Side-chain replacements in a minibinder against a ribonuclease P protein component

The starting design was a 65-residue minibinder that laid its first two helices against the ribonuclease P protein component from Chloroflexota.

Target sequence: MKLSRSQMMCRPSDFEEIFSQGSRYSCSIMTIWIKPNPNVPTKIGFSVNRKIGNSVNRNLVRRRLRESLRKLMPDQGWTLFISAKPIIVKRTFNQILSDLKNILFSHGVSL

Starting design: MSEEARRILEEYRRLARFYRRAKERGRNYPGDEGIEDMVAYARRFFREKMREAGIPEWLIDLADQ

Structure prediction before any mutation:
Amino acid sequence: MKLSRSQMMCRPSDFEEIFSQGSRYSCSIMTIWIKPNPNVPTKIGFSVNRKIGNSVNRNLVRRRLRESLRKLMPDQGWTLFISAKPIIVKRTFNQILSDLKNILFSHGVSL
Amino acid sequence: MSEEARRILEEYRRLARFYRRAKERGRNYPGDEGIEDMVAYARRFFREKMREAGIPEWLIDLADQ
Repeated sequence: MKLSRSQMMCRPSDFEEIFSQGSRYSCSIMTIWIKPNPNVPTKIGFSVNRKIGNSVNRNLVRRRLRESLRKLMPDQGWTLFISAKPIIVKRTFNQILSDLKNILFSHGVSL
Repeated sequence: MSEEARRILEEYRRLARFYRRAKERGRNYPGDEGIEDMVAYARRFFREKMREAGIPEWLIDLADQ
């Protein structure tokens, strides 16, 4: 998946649907909402706010999340939002990728 | 220009109202800690869209209230 600007969550219905109809999963490094959305492009949003750390650490976390989702998500069929937790700065890229892979595959995501 | 900008502003106001109600629900259901992050993401995204549509900052700030 390219994760271009067109793949970002942007419509009010995207947020309303994932909040009301999505599956929520929370672990030590993140909370994730995920919903199947067949026949539409995959849409992704994630938040890495100031509670996570300084700007250098936040940008690193955003880059790692973006790269992990590029590897794991198909181009179509999903709406996904991730809220990062502070401990995520202490994880390596491979740990973040592994955690995301396990969560996404358990919810039926496959390439 | 003004019609497209008006449409975007109206869409943001609907989203803002929805997320205000969702935040209130989250306070009544502890453990839904990511909803404020989702709201902040949406606000940031729509503020950018309003700027791209030529809506002035003072009007964007007013719509945020």

Binder helix 1 placed L15, F18 and A22 along a target helix bearing P12, F15, E16 and F19. On helix 2, binder M38 and Y41 reached target F15 and the strand residue F81, while binder F45 and F46 covered target C10. Binder D37 formed hydrogen bonds with target N49 and S83 and a salt bridge with target K51. All structures and binding effects were evaluated in silico rather than measured. Each design was compared with the parent sequence, the best obtained up to that point.

Design 1, M38F/F45Y, was predicted to bind worse. Binder M38 had lain among target F15, I18, W33 and F81, where a rigid ring may fit less easily than flexible methionine, and binder F45 had touched target C10. The variant could not be placed reliably, so the cause remained uncertain.

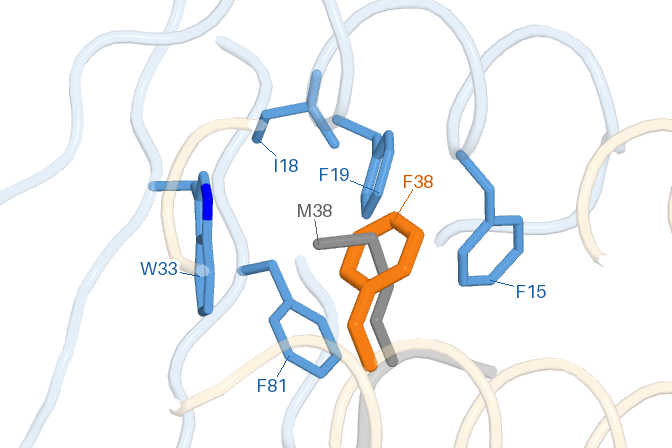
M38F near target F15, I18, F19, W33 and F81, with the old side chain gray, the new one orange and target residues blue. Here and below, any dashes link polar atoms that lie close in one sampled model; a bond that most other predictions lack is treated as absent in the text.

Design 2, D37E/A42G, was predicted to be deleterious. Its binding geometry was unresolved. Lengthening binder D37 may have misaligned its bonds to target N49, S83 and K51, while glycine removed a methyl group from beside target F15 and tends to weaken helices.

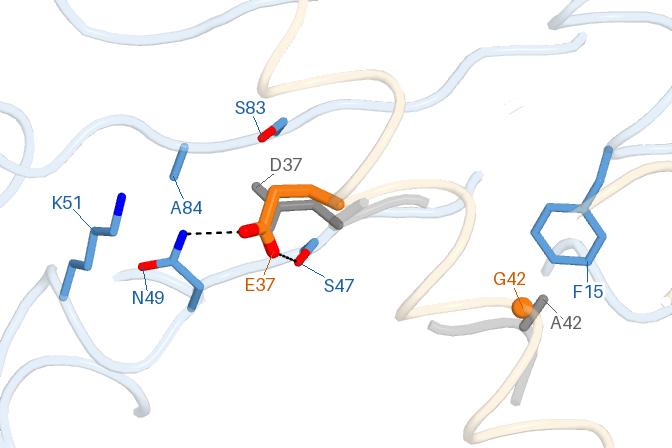
D37E/A42G with target F15, S47, N49, K51, S83 and A84.

Computed binding went down in design 3, M38F/Y41F. Both binder residues had contacted target F15 and F81, and the variant had no dependable placement. M38F was shared with design 1, which cast suspicion on it without isolating it.

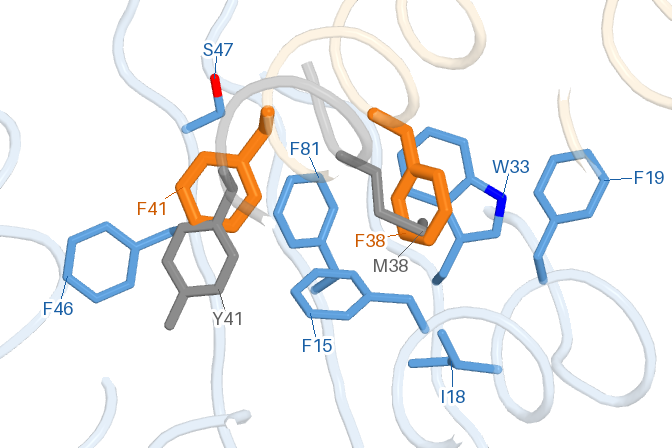
M38F/Y41F with target F15, I18, F19, W33, F46, S47 and F81.

Design 4, E11D/G34A, was predicted to bind better. Binder position 11 stayed against target P12. Binder G34 had only grazed the target's strands, whereas alanine rested on target T31 and W33, plausibly filling a small gap while steadying helix 2. Binder E33 also gained a salt bridge with target K51. Both replacements entered the parent sequence.

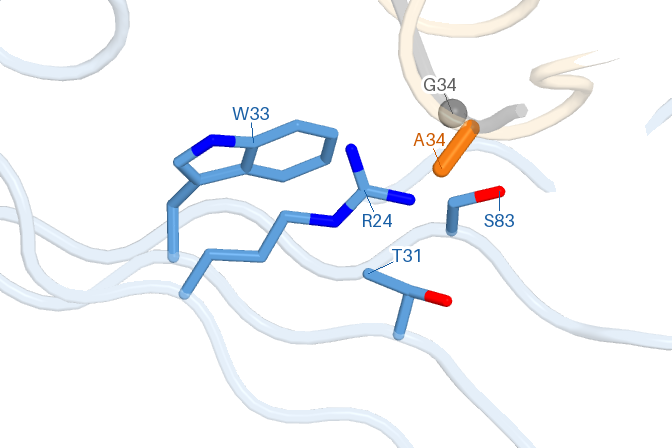
G34A with target R24, T31, W33 and S83.

Design 5, R25E/I35F, was computed to be favorable and was carried forward. Binder position 25 gave up a marginal contact with target F19. Binder I35 had touched target F19 and W33, and phenylalanine touched only the former. Pairing two aromatic rings may have helped, as may a more negative charge near a basic target, but the contacts offered no clear explanation.

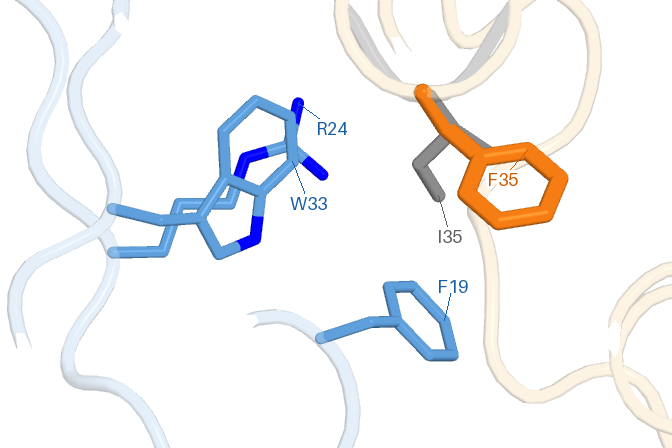
I35F with target F19, R24 and W33.

Design 6, L15I/A42L, was predicted to destabilize the complex. Binder L15 had spanned target P12, F15 and E16, but isoleucine, which branches closer to the backbone, reached only P12. Leucine at binder position 42 still met target F15, yet binder F46 lost target R11 and F15, possibly through crowding.

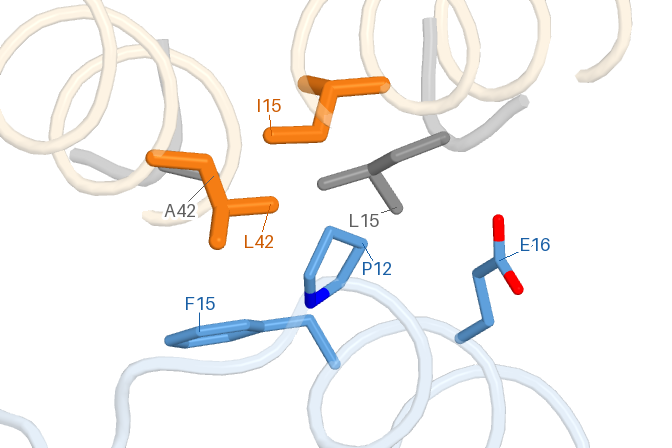
L15I/A42L with target P12, F15 and E16.

Computed binding went up in design 7, Y12W/E33D, which became the parent sequence. Binder Y12 had brushed target P12, and tryptophan made no lasting contact. The shorter acid at binder position 33 kept the salt bridge with target K51, and neighboring binder D32 gained a hydrogen bond to target T31. These polar contacts may have outweighed losses around target C10, R11 and P12.

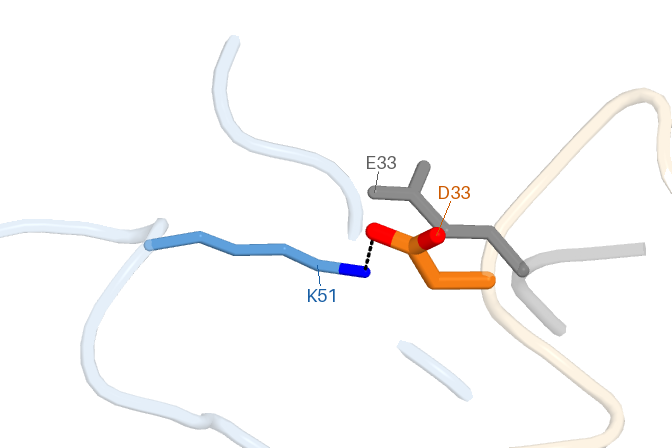
E33D with target K51.

Design 8, F18G/Y41E, was computed to be unfavorable. Glycine abolished the contacts of binder position 18 with target E16 and F19. Binder Y41 had covered target F15, G45, F46 and F81, of which glutamate retained only F81. Removing two rings and putting a charge on a nonpolar surface probably accounted for the decline.

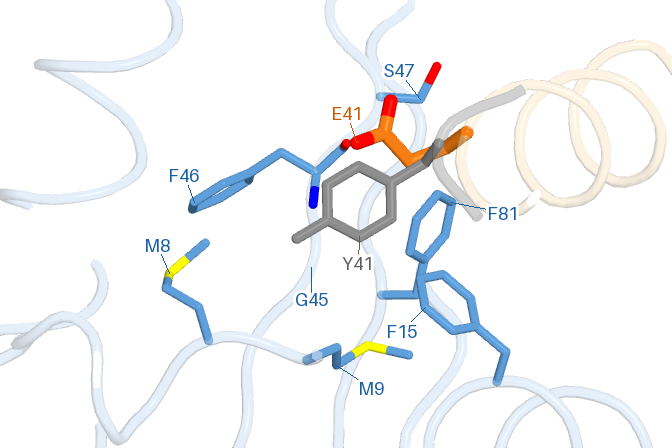
Y41E with target M8, M9, F15, G45, F46, S47 and F81.

Design 9, F18Y/F46G, was predicted to bind far worse. No trustworthy arrangement of the complex emerged. Glycine removed the binder ring that had covered target P12 and F15, a likely cost, although the hydroxyl added near target E16 and F19 may also have contributed.

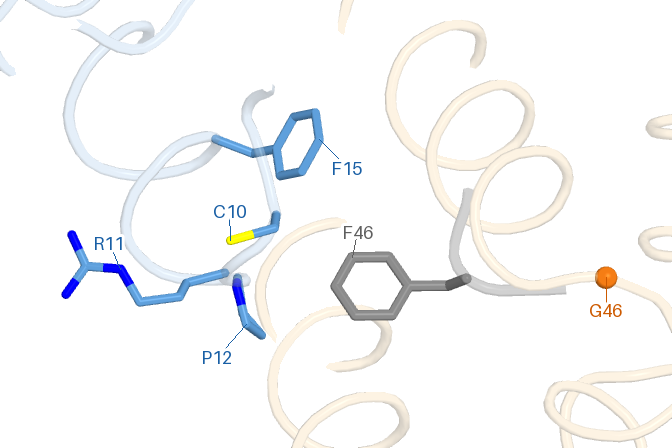
F46G, laid onto the earlier design's pose, with target C10, R11, P12 and F15.

Design 10, L15N/F46Y, was predicted to be strongly deleterious. Asparagine at binder position 15 exchanged target F15 and E16 for P12, and tyrosine at binder position 46 kept target P12 but lost F15. Both replacements added polarity, which may have been poorly suited to covering that target ring.

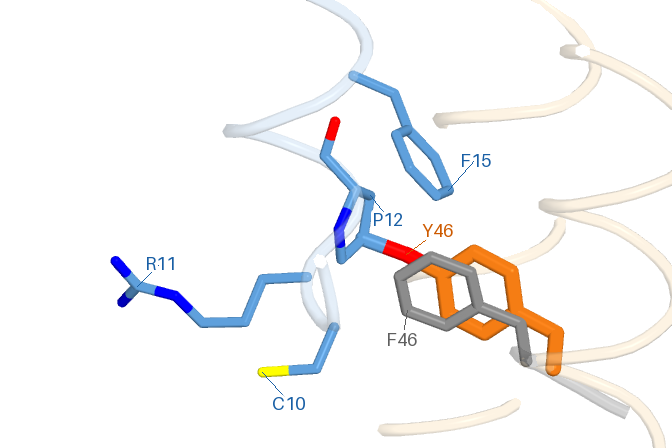
F46Y with target C10, R11, P12 and F15.

Design 11, I8L/Y19F, was predicted to stabilize the complex and was retained. Neither residue at binder position 8 contacted the target consistently. Binder Y19 had only skirted target F15, whereas phenylalanine settled against it, perhaps because no hydroxyl had to be buried. Binder M38 regained target F15, although binder F46 lost it.

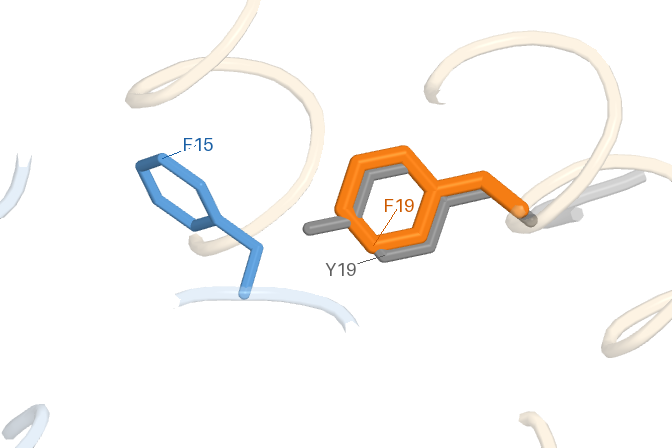
Y19F with target F15.

Computed binding went down sharply in design 12, Y41F/A42F. Binder position 41 lost target G45 but kept target F15, F46 and F81, and position 42 still touched target F15. So small a change in contacts did not explain the drop, though a ring may have been too bulky for the space alanine occupied.

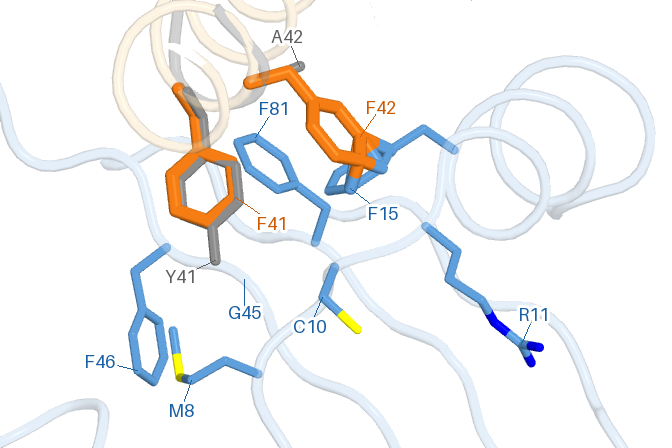
Y41F/A42F with target M8, C10, R11, F15, G45, F46 and F81.

Design 13, F35Q/A42V, was computed to be highly unfavorable. Glutamine at binder position 35 kept target F19 and added W33, but presented a polar amide to these rings. Valine, a poorer helix former than alanine, remained against target F15 while binder M38 lost that contact. Either replacement could have been responsible.

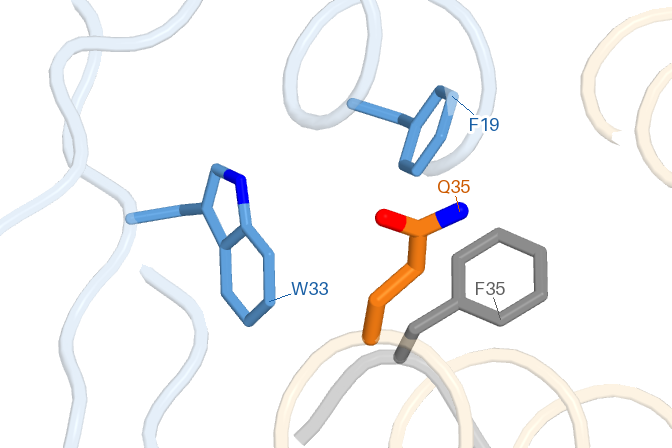
F35Q with target F19 and W33.

Design 14, the single reversion W12Y, was predicted to be beneficial and was kept. Tyrosine restored only a glancing contact with target P12, but binder F46 recovered target C10 and F15, suggesting an indirect effect on how the helices sat. It also suggested that the gain in design 7 had come from E33D.

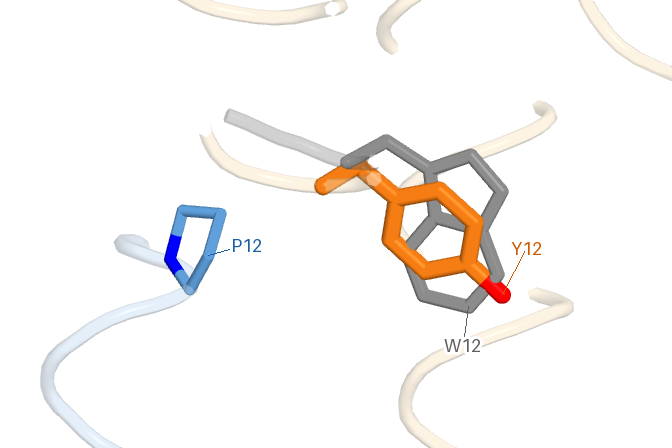
W12Y with target P12.

Design 15, D11E/Y41F/A53L, was predicted to bind better and became the parent sequence. Restored glutamate at binder position 11 kept target P12 and added a salt bridge with target R11, a plausible source of the gain, although binder R7 also came near that like charge. Binder F41 preserved the tyrosine's contacts with target F15, F46, S47 and F81, and position 53 stayed clear of the target. This tolerance of Y41F pointed toward M38F and A42F as the liabilities in designs 3 and 12.

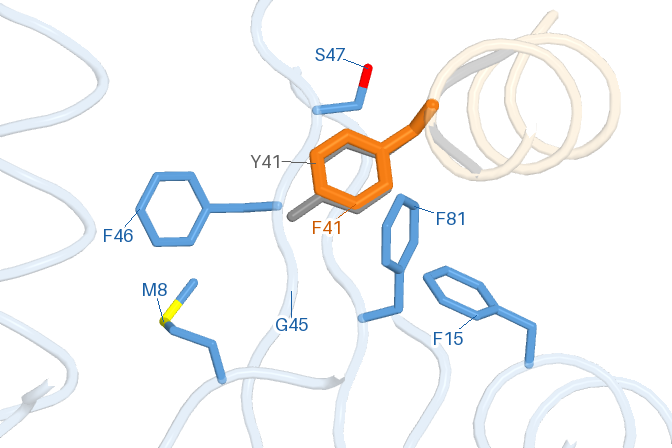
Y41F with target M8, F15, G45, F46, S47 and F81.

Design 16, Y12N/F18P, was predicted to destabilize the complex severely. The variant's position on the target was uncertain. Proline removed the binder ring lying on target E16, F19 and S20 and probably disrupted helix 1, while asparagine displaced the tyrosine favored near target P12.

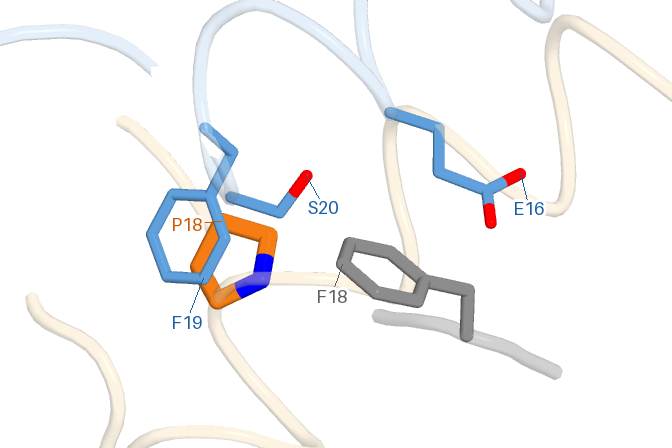
F18P, laid onto the earlier design's pose, with target E16, F19 and S20.

Computed binding fell steeply in design 17, F18Y/A34L. Tyrosine at binder position 18 kept target E16 and F19 but lost S20. Leucine at binder position 34 added target R24, F81 and S83 to T31 and W33, yet binder D32 lost its hydrogen bonds to target S26 and T31. The larger side chain may have wedged the loop away, although F18Y, also present in design 9, could not be excluded.

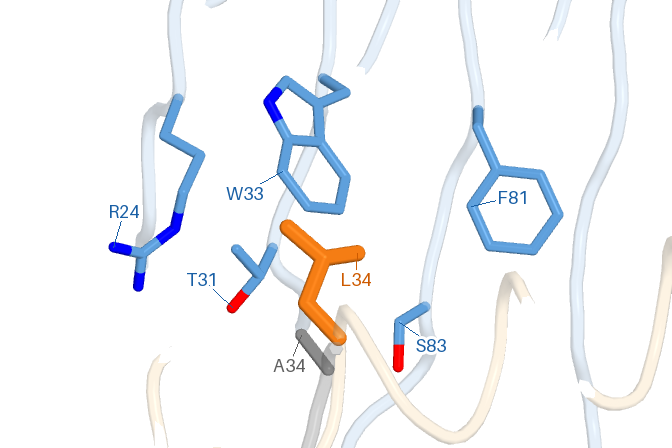
A34L with target R24, T31, W33, F81 and S83.

Design 15 was the best overall and was predicted to bind far better than the starting design, with a confidently modelled interface. Its net replacements were I8L/Y19F/R25E/E33D/G34A/I35F/Y41F/A53L.

Final design: MSEEARRLLEEYRRLARFFRRAKEEGRNYPGDDAFEDMVAFARRFFREKMRELGIPEWLIDLADQ

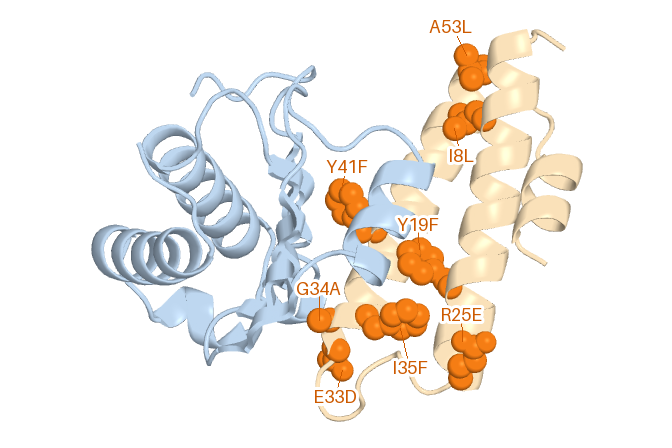
The final complex, with the target pale blue, the binder pale orange and side chains that differ from the start shown as orange spheres.

Overall, the predictions favored nonpolar cover for target P12, F15, F19, W33 and F81. The binder supplied it with leucine at position 15, flexible methionine at 38 and phenylalanine at 18, 35, 41 and 46, supported by phenylalanine at 19 and 45. Positions 34 and 42 appeared to need a side chain as small as alanine, and tyrosine was preferred to tryptophan at 12. Around this core the predictions favored acids, with binder E11 facing target R11, binder D32 facing target R24, S26 and T31, and binder D33 and D37 facing target K51.

The predictions argued against bulk at binder positions 34, 38 and 42, lengthening binder D37, polar groups in place of the nonpolar core, and glycine or proline in the contacting helices. Because nearly all replacements were tested in combination, these preferences for individual positions remained inferences.